The target is methionyl-tRNA formyltransferase from Campylobacterales, the enzyme that formylates the initiator methionyl-tRNA; the sequence used may be a single domain of it. The site is a patch of strands and loops with acidic, polar and hydrophobic side chains. All structures and binding changes described here were computational predictions, not observations.

Target sequence: MRDGVIDFRMSAVGIYNLIRALSQPYVGAEVVYNGKHYKVWEAKIVKVDLPNIESGKVLRVDSQGVLIKAYDDAILLTQHEFDTLPKEGDYF

Starting binder: SKEERRKILIKNVKERLERIAKIVNKIKGKLKKLGMDEDDIDKYYDEEEEEPYIDEEMFEDEEIREEASDLVSRLLSFRSMKRTLQRLLEKLEQ

Backbone model:
Amino acid sequence: MRDGVIDFRMSAVGIYNLIRALSQPYVGAEVVYNGKHYKVWEAKIVKVDLPNIESGKVLRVDSQGVLIKAYDDAILLTQHEFDTLPKEGDYF
Amino acid sequence: SKEERRKILIKNVKERLERIAKIVNKIKGKLKKLGMDEDDIDKYYDEEEEEPYIDEEMFEDEEIREEASDLVSRLLSFRSMKRTLQRLLEKLEQ
Repeated sequence: MRDGVIDFRMSAVGIYNLIRALSQPYVGAEVVYNGKHYKVWEAKIVKVDLPNIESGKVLRVDSQGVLIKAYDDAILLTQHEFDTLPKEGDYF
Repeated sequence: SKEERRKILIKNVKERLERIAKIVNKIKGKLKKLGMDEDDIDKYYDEEEEEPYIDEEMFEDEEIREEASDLVSRLLSFRSMKRTLQRLLEKLEQ
């Protein structure tokens, strides 16, 4: 298993901590979207009450970032290297 | 060692700068395909324009205008990241 690849079945806090631990000037945490790896450098925890939404769902894509459901809450990717943004409703 | 760790950090920053350059080129290509003038695109990323803007007069179609605005916003974000990384690289290479 490659270290630094985000599994969205982790808690939002766990994902946040992984991103921080690998951020600048280290290698950067990664997400896999449509078979490609993208670096993620900054994120925020967003509290949500969405127990029926599976981990990995793209909840929102806007100027603030890409919001993705984690195990419990959500994680907003605020600094990342997507060349084409994920689509709302997609899954990681 | 300290020197080996410093060399790894320099390598990481350089690789990040290289990835940013590739992403920026893709974004510039998308803007050009939407009909934005190459001189305007260069102004937003490569030149010293402080606050570029997109207005309704540049693009008549609302969906195209929104897409262009999003792409320019992303271009400026990468410009900021590049500036920060270049400063960090200078410190690491001292």

The binder's first helix lay along the target's Pro25, Trp41, Glu81 and Asp83, and its third helix met target residues from Gln79 to Leu85. Each trial introduced substitutions into the best binder so far, called the baseline.

The first trial combined p.Arg16Phe and p.Ile23Asp. Binder Arg16 had rested on target Trp41 and hydrogen-bonded to Gln79, while Ile23 lay against target Glu81 and Asp83. The variant was predicted to associate far less readily than the baseline and had no reliable pose. An aspartate beside two target carboxylates may have been repelled, and phenylalanine could not supply arginine's hydrogen bond.

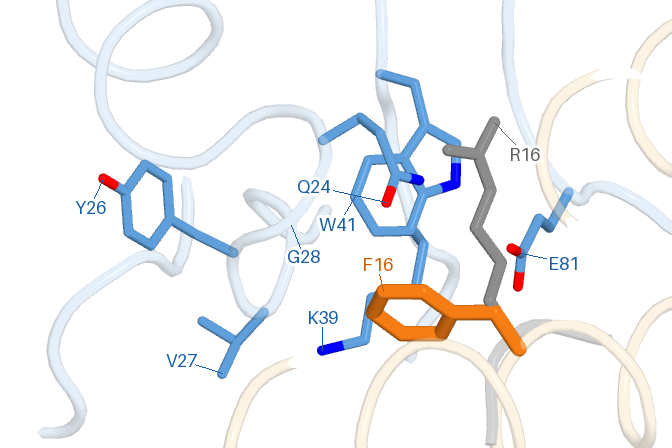
p.Arg16Phe near target Trp41 and Glu81, overlaid on the baseline pose, with the old side chain gray, the new one orange and target residues blue. Throughout, dashed lines are the polar contacts of just the one model drawn; the text follows the consensus of the predictions, so the two can differ.

Trial 2 paired p.Arg19Ala with p.Arg74Ser. Arg19 had touched target Lys39 and formed a salt bridge with Glu81; Arg74 had reached the target's Phe82 backbone and Leu85. The predicted binding outlook was negative, and no dependable complex emerged. Both replacements were probably too short to reach these partners.

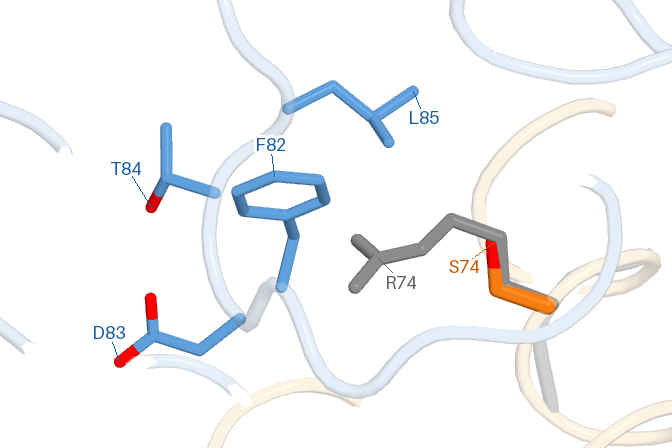
p.Arg74Ser near target Phe82 and Leu85, overlaid on the baseline pose.

Trial 3 made p.Asn12Trp, p.Ile23His and p.Leu85Trp. Asn12 had hydrogen-bonded to the target's Pro25 backbone, Ile23 sat on the acidic pair, and binder Leu85 grazed target Gln24. Given these changes, the binder was expected to bind far worse. Its placement was uncertain, leaving the responsible substitution unidentified.

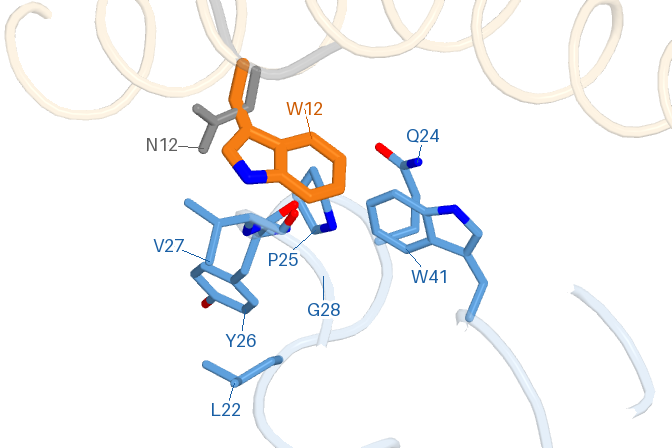
p.Asn12Trp near target Gln24, Pro25 and Trp41, overlaid on the baseline pose.

Trial 4 joined p.Arg16Phe, p.Arg19His and p.Leu85Phe, replacing the arginines at target Trp41 and Glu81 and the leucine near target Gln24. The variant likely ranked far below the baseline as a binder, with no credible pose. Removing positive charge near an acidic surface was a plausible cause.

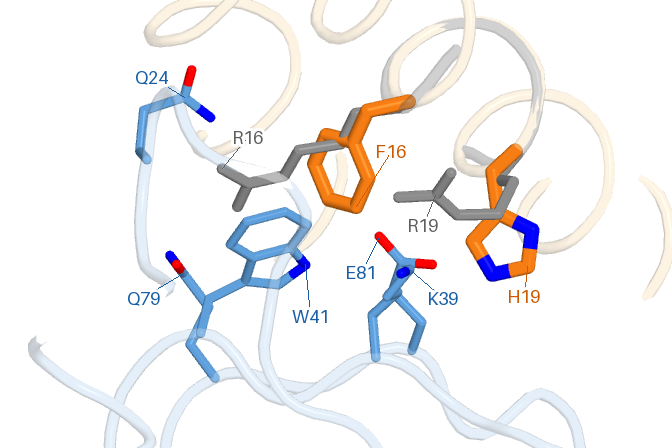
p.Arg16Phe and p.Arg19His near target Trp41, Gln79 and Glu81, overlaid on the baseline pose.

Trial 5 introduced p.Leu9Arg and p.Asp70Ser. Leu9 had leaned on target Pro25 and Tyr26, whereas Asp70 had no stable partner. Computed binding came out stronger, and both substitutions were kept. Arg9 still touched Pro25 and now hydrogen-bonded to Tyr26, while Ser70 brushed target Leu85. Either that bond or the more positive net charge may have helped.

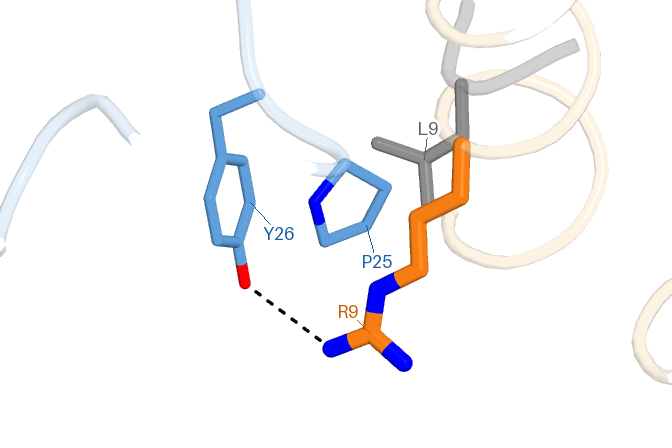
p.Leu9Arg beside target Pro25 and Tyr26.

Trial 6 made p.Arg9Gln, p.Asn12Lys and p.Arg19Lys. Arg9 and Asn12 had held the target's Pro25 and Tyr26, and Arg19 paired with target Glu81. The variant was predicted to associate far less readily, and its pose was unresolved. Preserving the charge at position 19 was evidently not enough in this combination.

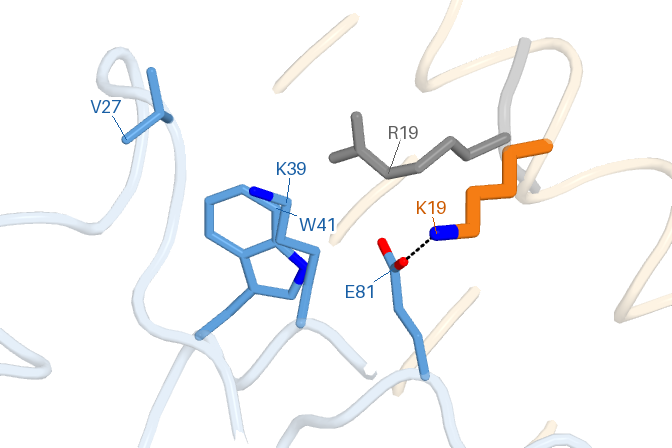
p.Arg19Lys near target Lys39, Trp41 and Glu81.

Trial 7 altered the third helix with p.Arg74Leu, p.Phe78His and p.Ser80Arg. Arg74 had hydrogen-bonded to target His80 and Phe82 and touched Leu85, Phe78 rested on target Glu81, and Ser80 had no lasting contact. The predicted outlook was positive, and this became the baseline.

The pose shifted. Leu74 lay along the target's Phe82 to Leu85, His78 kept Glu81 and bonded to the Phe82 backbone, and Arg80 bonded to the backbone of target Ser63, Gln64 and Thr78. In the first helix, Arg9 and Asn12 let go of target Pro25, and Asn12 met Gln24. Nonpolar packing combined with backbone hydrogen bonds probably outweighed the losses, though no substitution was isolated.

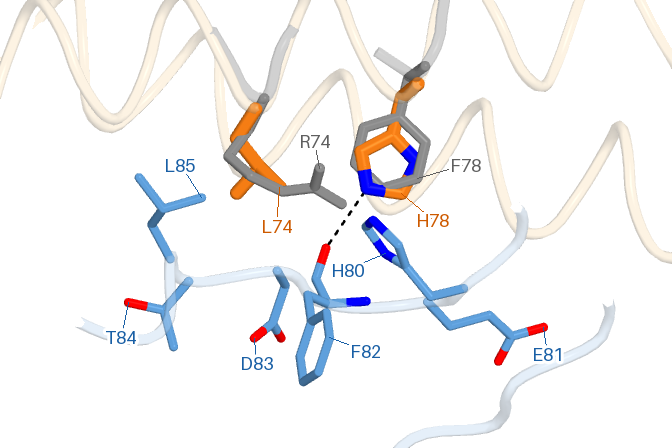
p.Arg74Leu and p.Phe78His along target His80 to Leu85, with the old binder overlaid on the new pose.

Trial 8 combined p.Ile23Leu, p.Ile27Phe and p.Met81Tyr. Ile23 had covered target Glu81 and Asp83, Ile27 skimmed Asp83, and Met81 lay on target Thr78, Gln79 and His80. So modified, the binder was expected to bind far worse. Tyr81 hydrogen-bonded to target Trp41 and Glu81 but left Thr78 and His80. Leu23 and Phe27 touched only Asp83, where binder Lys26 and Lys30 lost contacts. The bulkier rings may have disturbed the fit despite the new bonds.

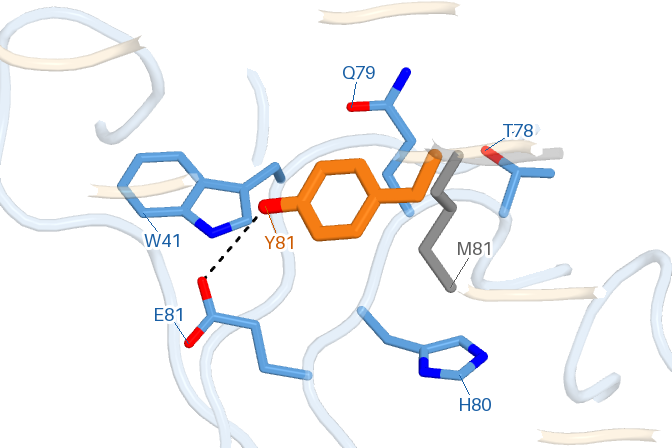
p.Met81Tyr among target Trp41, Gln79 and Glu81.

Trial 9 paired p.Ile23Phe, at the isoleucine on target Glu81 and Asp83, with p.Glu51Gln, at a loop residue hydrogen-bonded to target Ser63. The variant likely ranked far below the baseline in binding and could not be placed reliably. Position 23 may have needed isoleucine's compact, branched shape, although the loop change could also have contributed.

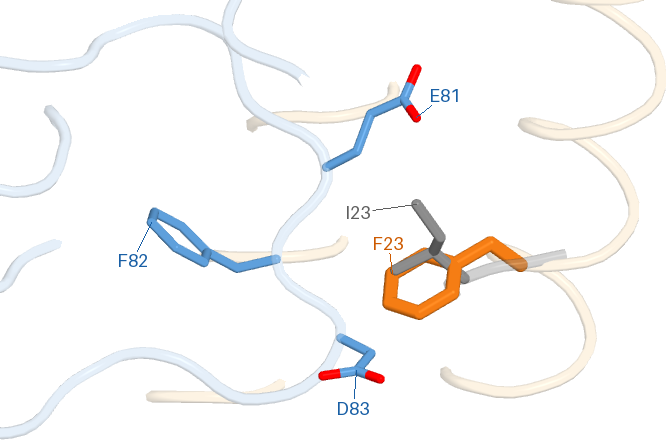
p.Ile23Phe beside target Glu81, Phe82 and Asp83.

Trial 10 made p.Arg19Val, p.Ile23Tyr and p.Arg80Asp. Arg19 and Ile23 had both met target Glu81, and Arg80 held the target backbone around Ser63. Computed binding came out far weaker, without a trustworthy pose. Valine could not form the salt bridge, and aspartate could not donate arginine's hydrogen bonds, so several losses probably coincided.

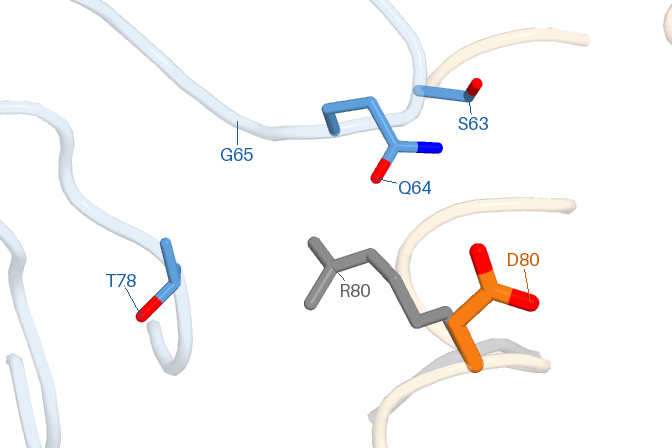
p.Arg80Asp near target Ser63, Gln64 and Thr78, overlaid on the baseline pose.

Trial 11 tested p.Asn12Phe alone, where asparagine had touched target Gln24 and shared a backbone hydrogen bond with it. The variant was predicted to associate more readily and was carried forward. Phe12 rested on both Gln24 and target Trp41, while binder Ser77 moved its hydrogen bond from target Ser63 to His80. The gain belonged to this substitution and probably reflected nonpolar burial beside the tryptophan.

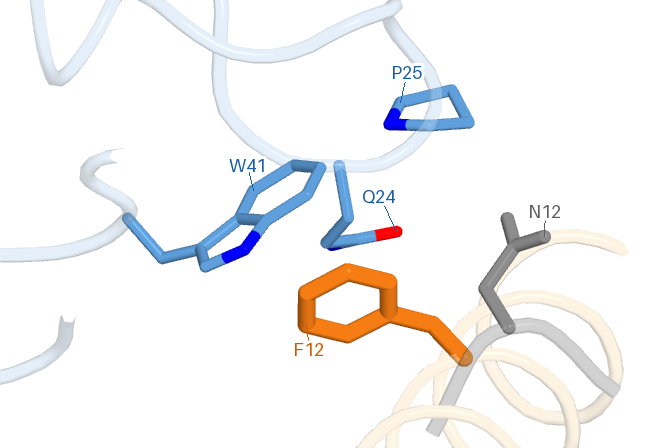
p.Asn12Phe beside target Gln24, Pro25 and Trp41.

Trial 12 introduced p.Lys7Glu, p.Ser73Ile and p.Thr84Gln. Lys7 had no regular partner, Ser73 bonded to the target's Ser63 backbone, and Thr84 just reached target Gln79. The predicted outlook was positive, and all three were retained. Ile73 settled against target Asp62 and Leu85, Gln84 hydrogen-bonded to target Glu42 and Gln79, and Glu7 made no stable contact. Added hydrophobic cover at 73 and longer polar reach at 84 were the likeliest contributors.

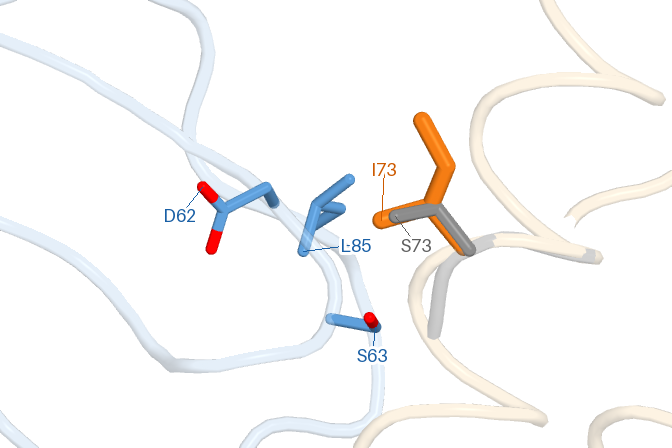
p.Ser73Ile beside target Asp62, Ser63 and Leu85.

Trial 13 combined p.Arg16Gln, p.Glu51Arg and p.Ser70Thr. Arg16 by now had a salt bridge to target Glu81 besides its Trp41 and Gln79 contacts; Glu51 bonded to target Ser63, and Ser70 grazed target Leu85. With these changes the binder was expected to bind far worse, and no firm pose was found. Glutamine lacked arginine's length and charge, but the loop's charge reversal was also suspect.

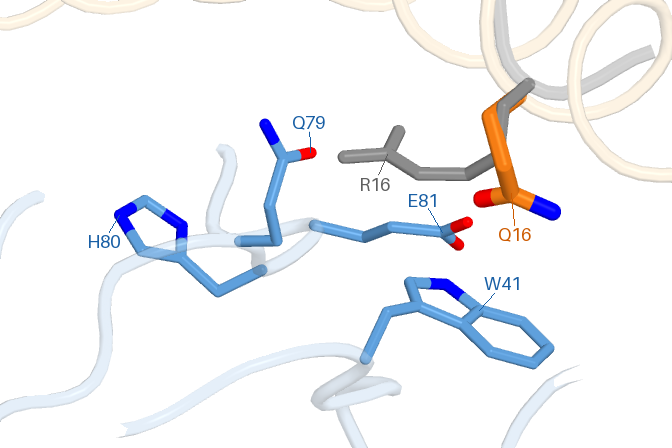
p.Arg16Gln near target Trp41, Gln79 and Glu81, overlaid on the baseline pose.

Trial 14 made p.Phe12Ile, p.Arg16Asn and p.Ser70Ile, changing both residues on target Trp41 and the serine near target Leu85. The variant likely ranked far below the baseline as a binder, its position undetermined. The smaller side chains at 12 and 16 may have left the tryptophan uncovered.

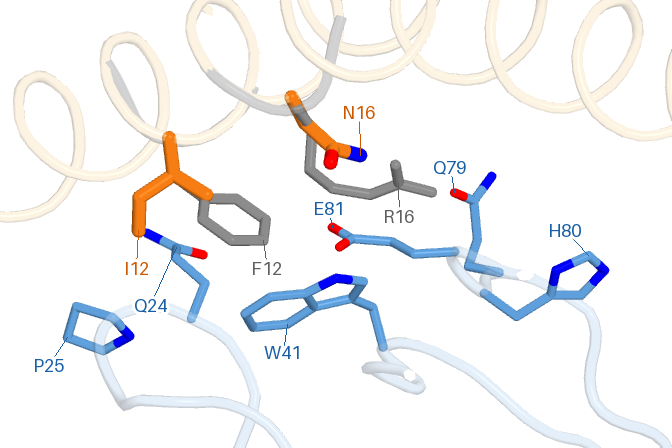
p.Arg16Asn and p.Phe12Ile near target Gln24, Trp41 and Glu81, overlaid on the baseline pose.

Trial 15 changed the same pair on target Trp41 through p.Phe12Leu and p.Arg16Met, and added p.Leu76Met at a marginal contact with target Ser63. Computed binding came out far weaker, with no convincing pose. Methionine offered a long chain but not arginine's charged, hydrogen-bonding tip, which may have mattered.

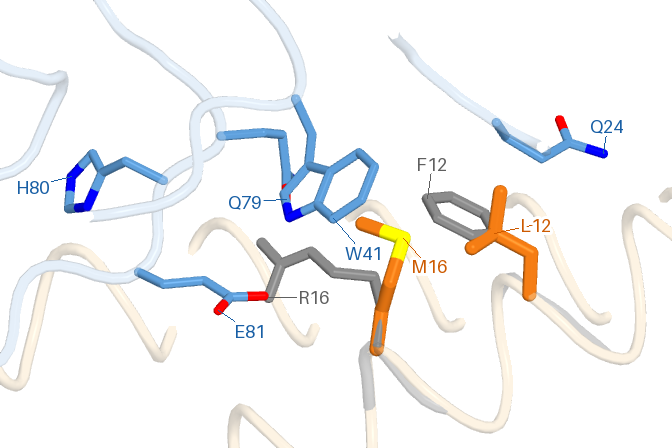
p.Arg16Met and p.Phe12Leu near target Trp41, Gln79 and Glu81, overlaid on the baseline pose.

Trial 16 joined p.Ile8Val, p.Phe12Trp and p.Ser70Thr. Ile8 had skimmed target Gln24 and Pro25, Phe12 covered Gln24 and Trp41, and Ser70 brushed target Leu85. The variant was predicted to associate about as readily as the baseline, which stayed. Trp12 kept phenylalanine's partners, Val8 touched Pro25, and Thr70 rested on Leu85. The tolerance of Thr70 pointed to positions 16 or 51 in trial 13.

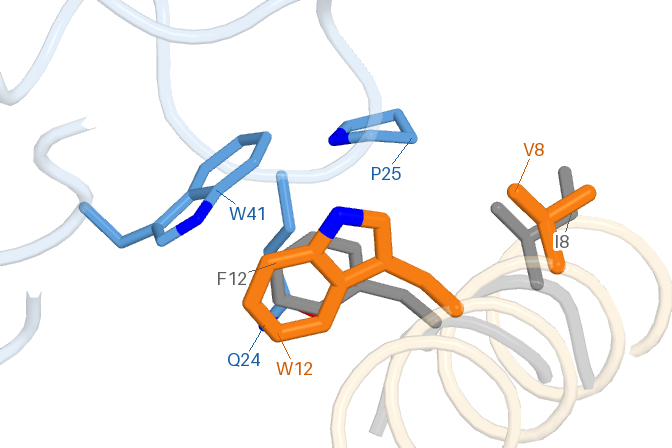
p.Phe12Trp and p.Ile8Val beside target Gln24, Pro25 and Trp41.

Trial 17 made p.Ile8Met, p.Phe12Leu and p.Leu85Met. Ile8 and Phe12 had sat near target Gln24, with Phe12 also on Trp41, and binder Leu85 grazed target Gln79. The predicted outlook was neutral, so the baseline stood. Met8 lost contact, Met85 stayed marginal, and Leu12 traded Trp41 for target Pro25. Arg16 also lost its salt bridge, suggesting that its value went beyond that pairing. Since Leu12 was tolerated here, p.Arg16Met became the main suspect in trial 15.

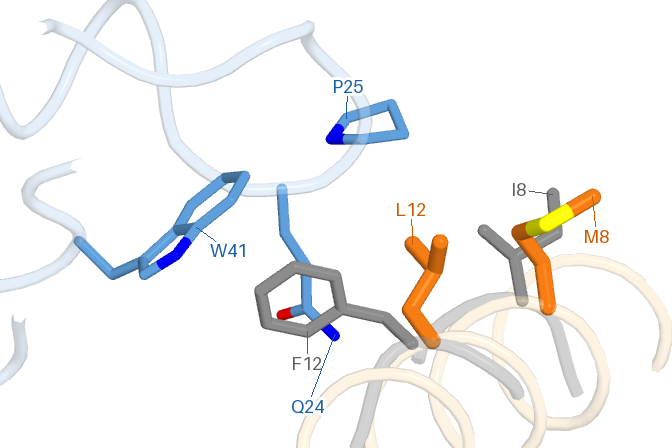
p.Phe12Leu and p.Ile8Met beside target Gln24, Pro25 and Trp41.

Trial 18 combined p.Leu74Ser, p.Leu76Ala and p.Phe78's restoration, p.His78Phe. Leu74 and His78 had together covered the target's Glu81 to Leu85, and Leu76 skimmed target Ser63. Given this set, the binder was expected to bind far worse. It took a different pose, with Ser74 on target Met10, Phe78 on target Asn17 and Leu18, and Ala76 free. Losing both leucine's packing and histidine's hydrogen bond probably released the third helix.

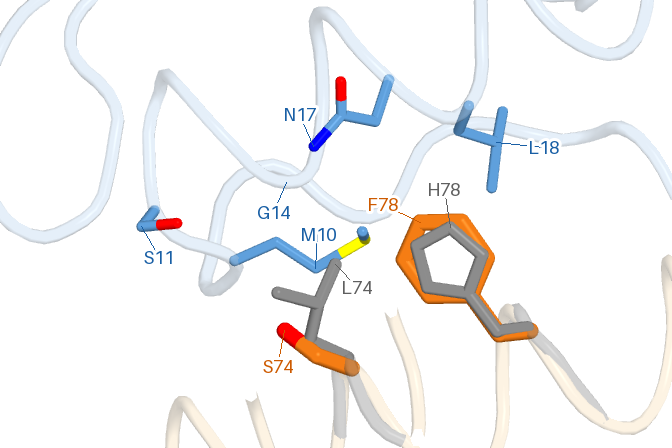
p.Leu74Ser and p.His78Phe near target Met10, Asn17 and Leu18, with the old binder overlaid on the new pose.

The best design overall came from trial 12 and carried p.Lys7Glu, p.Leu9Arg, p.Asn12Phe, p.Asp70Ser, p.Ser73Ile, p.Arg74Leu, p.Phe78His, p.Ser80Arg and p.Thr84Gln. It was predicted to bind far better than the start, with a confidently modelled interface.

Final binder: SKEERREIRIKFVKERLERIAKIVNKIKGKLKKLGMDEDDIDKYYDEEEEEPYIDEEMFEDEEIREEASSLVILLLSHRRMKRQLQRLLEKLEQ

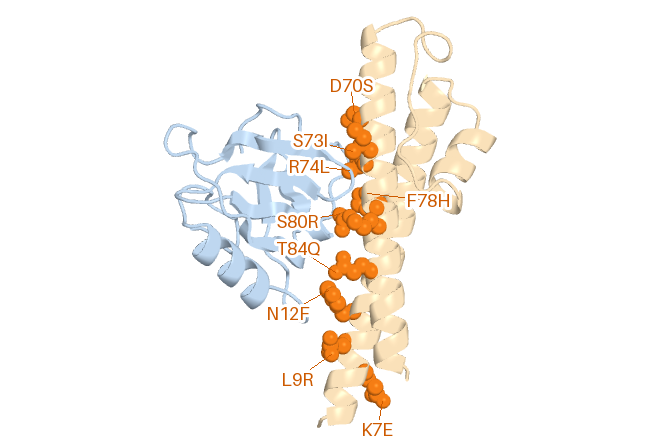
The final complex, with the target pale blue, the binder pale orange and side chains that differ from the start as orange spheres.

On the binder's first helix, the predictions favored a hydrophobic residue at 12 near target Gln24 and Trp41, with phenylalanine, tryptophan and leucine all workable. They favored Arg16 across target Trp41, Gln79 and Glu81, and Arg19, Ile23, Lys26 and Lys30 along the target's acidic Glu81 and Asp83. On the third helix, they favored aliphatic residues at 73 and 74 around target Leu85, Met81 over the target's Thr78 to His80, and hydrogen-bond donors at 78, 80 and 84, the first two reaching target backbone.

The predictions argued against replacing Arg16, Arg19 or Ile23, shrinking position 74 to serine, or putting an acid at 80. They also gave reason for caution about changing Glu51 or placing a large ring at 81. These warnings all came from combined substitutions, so they marked risks without proving individual causes.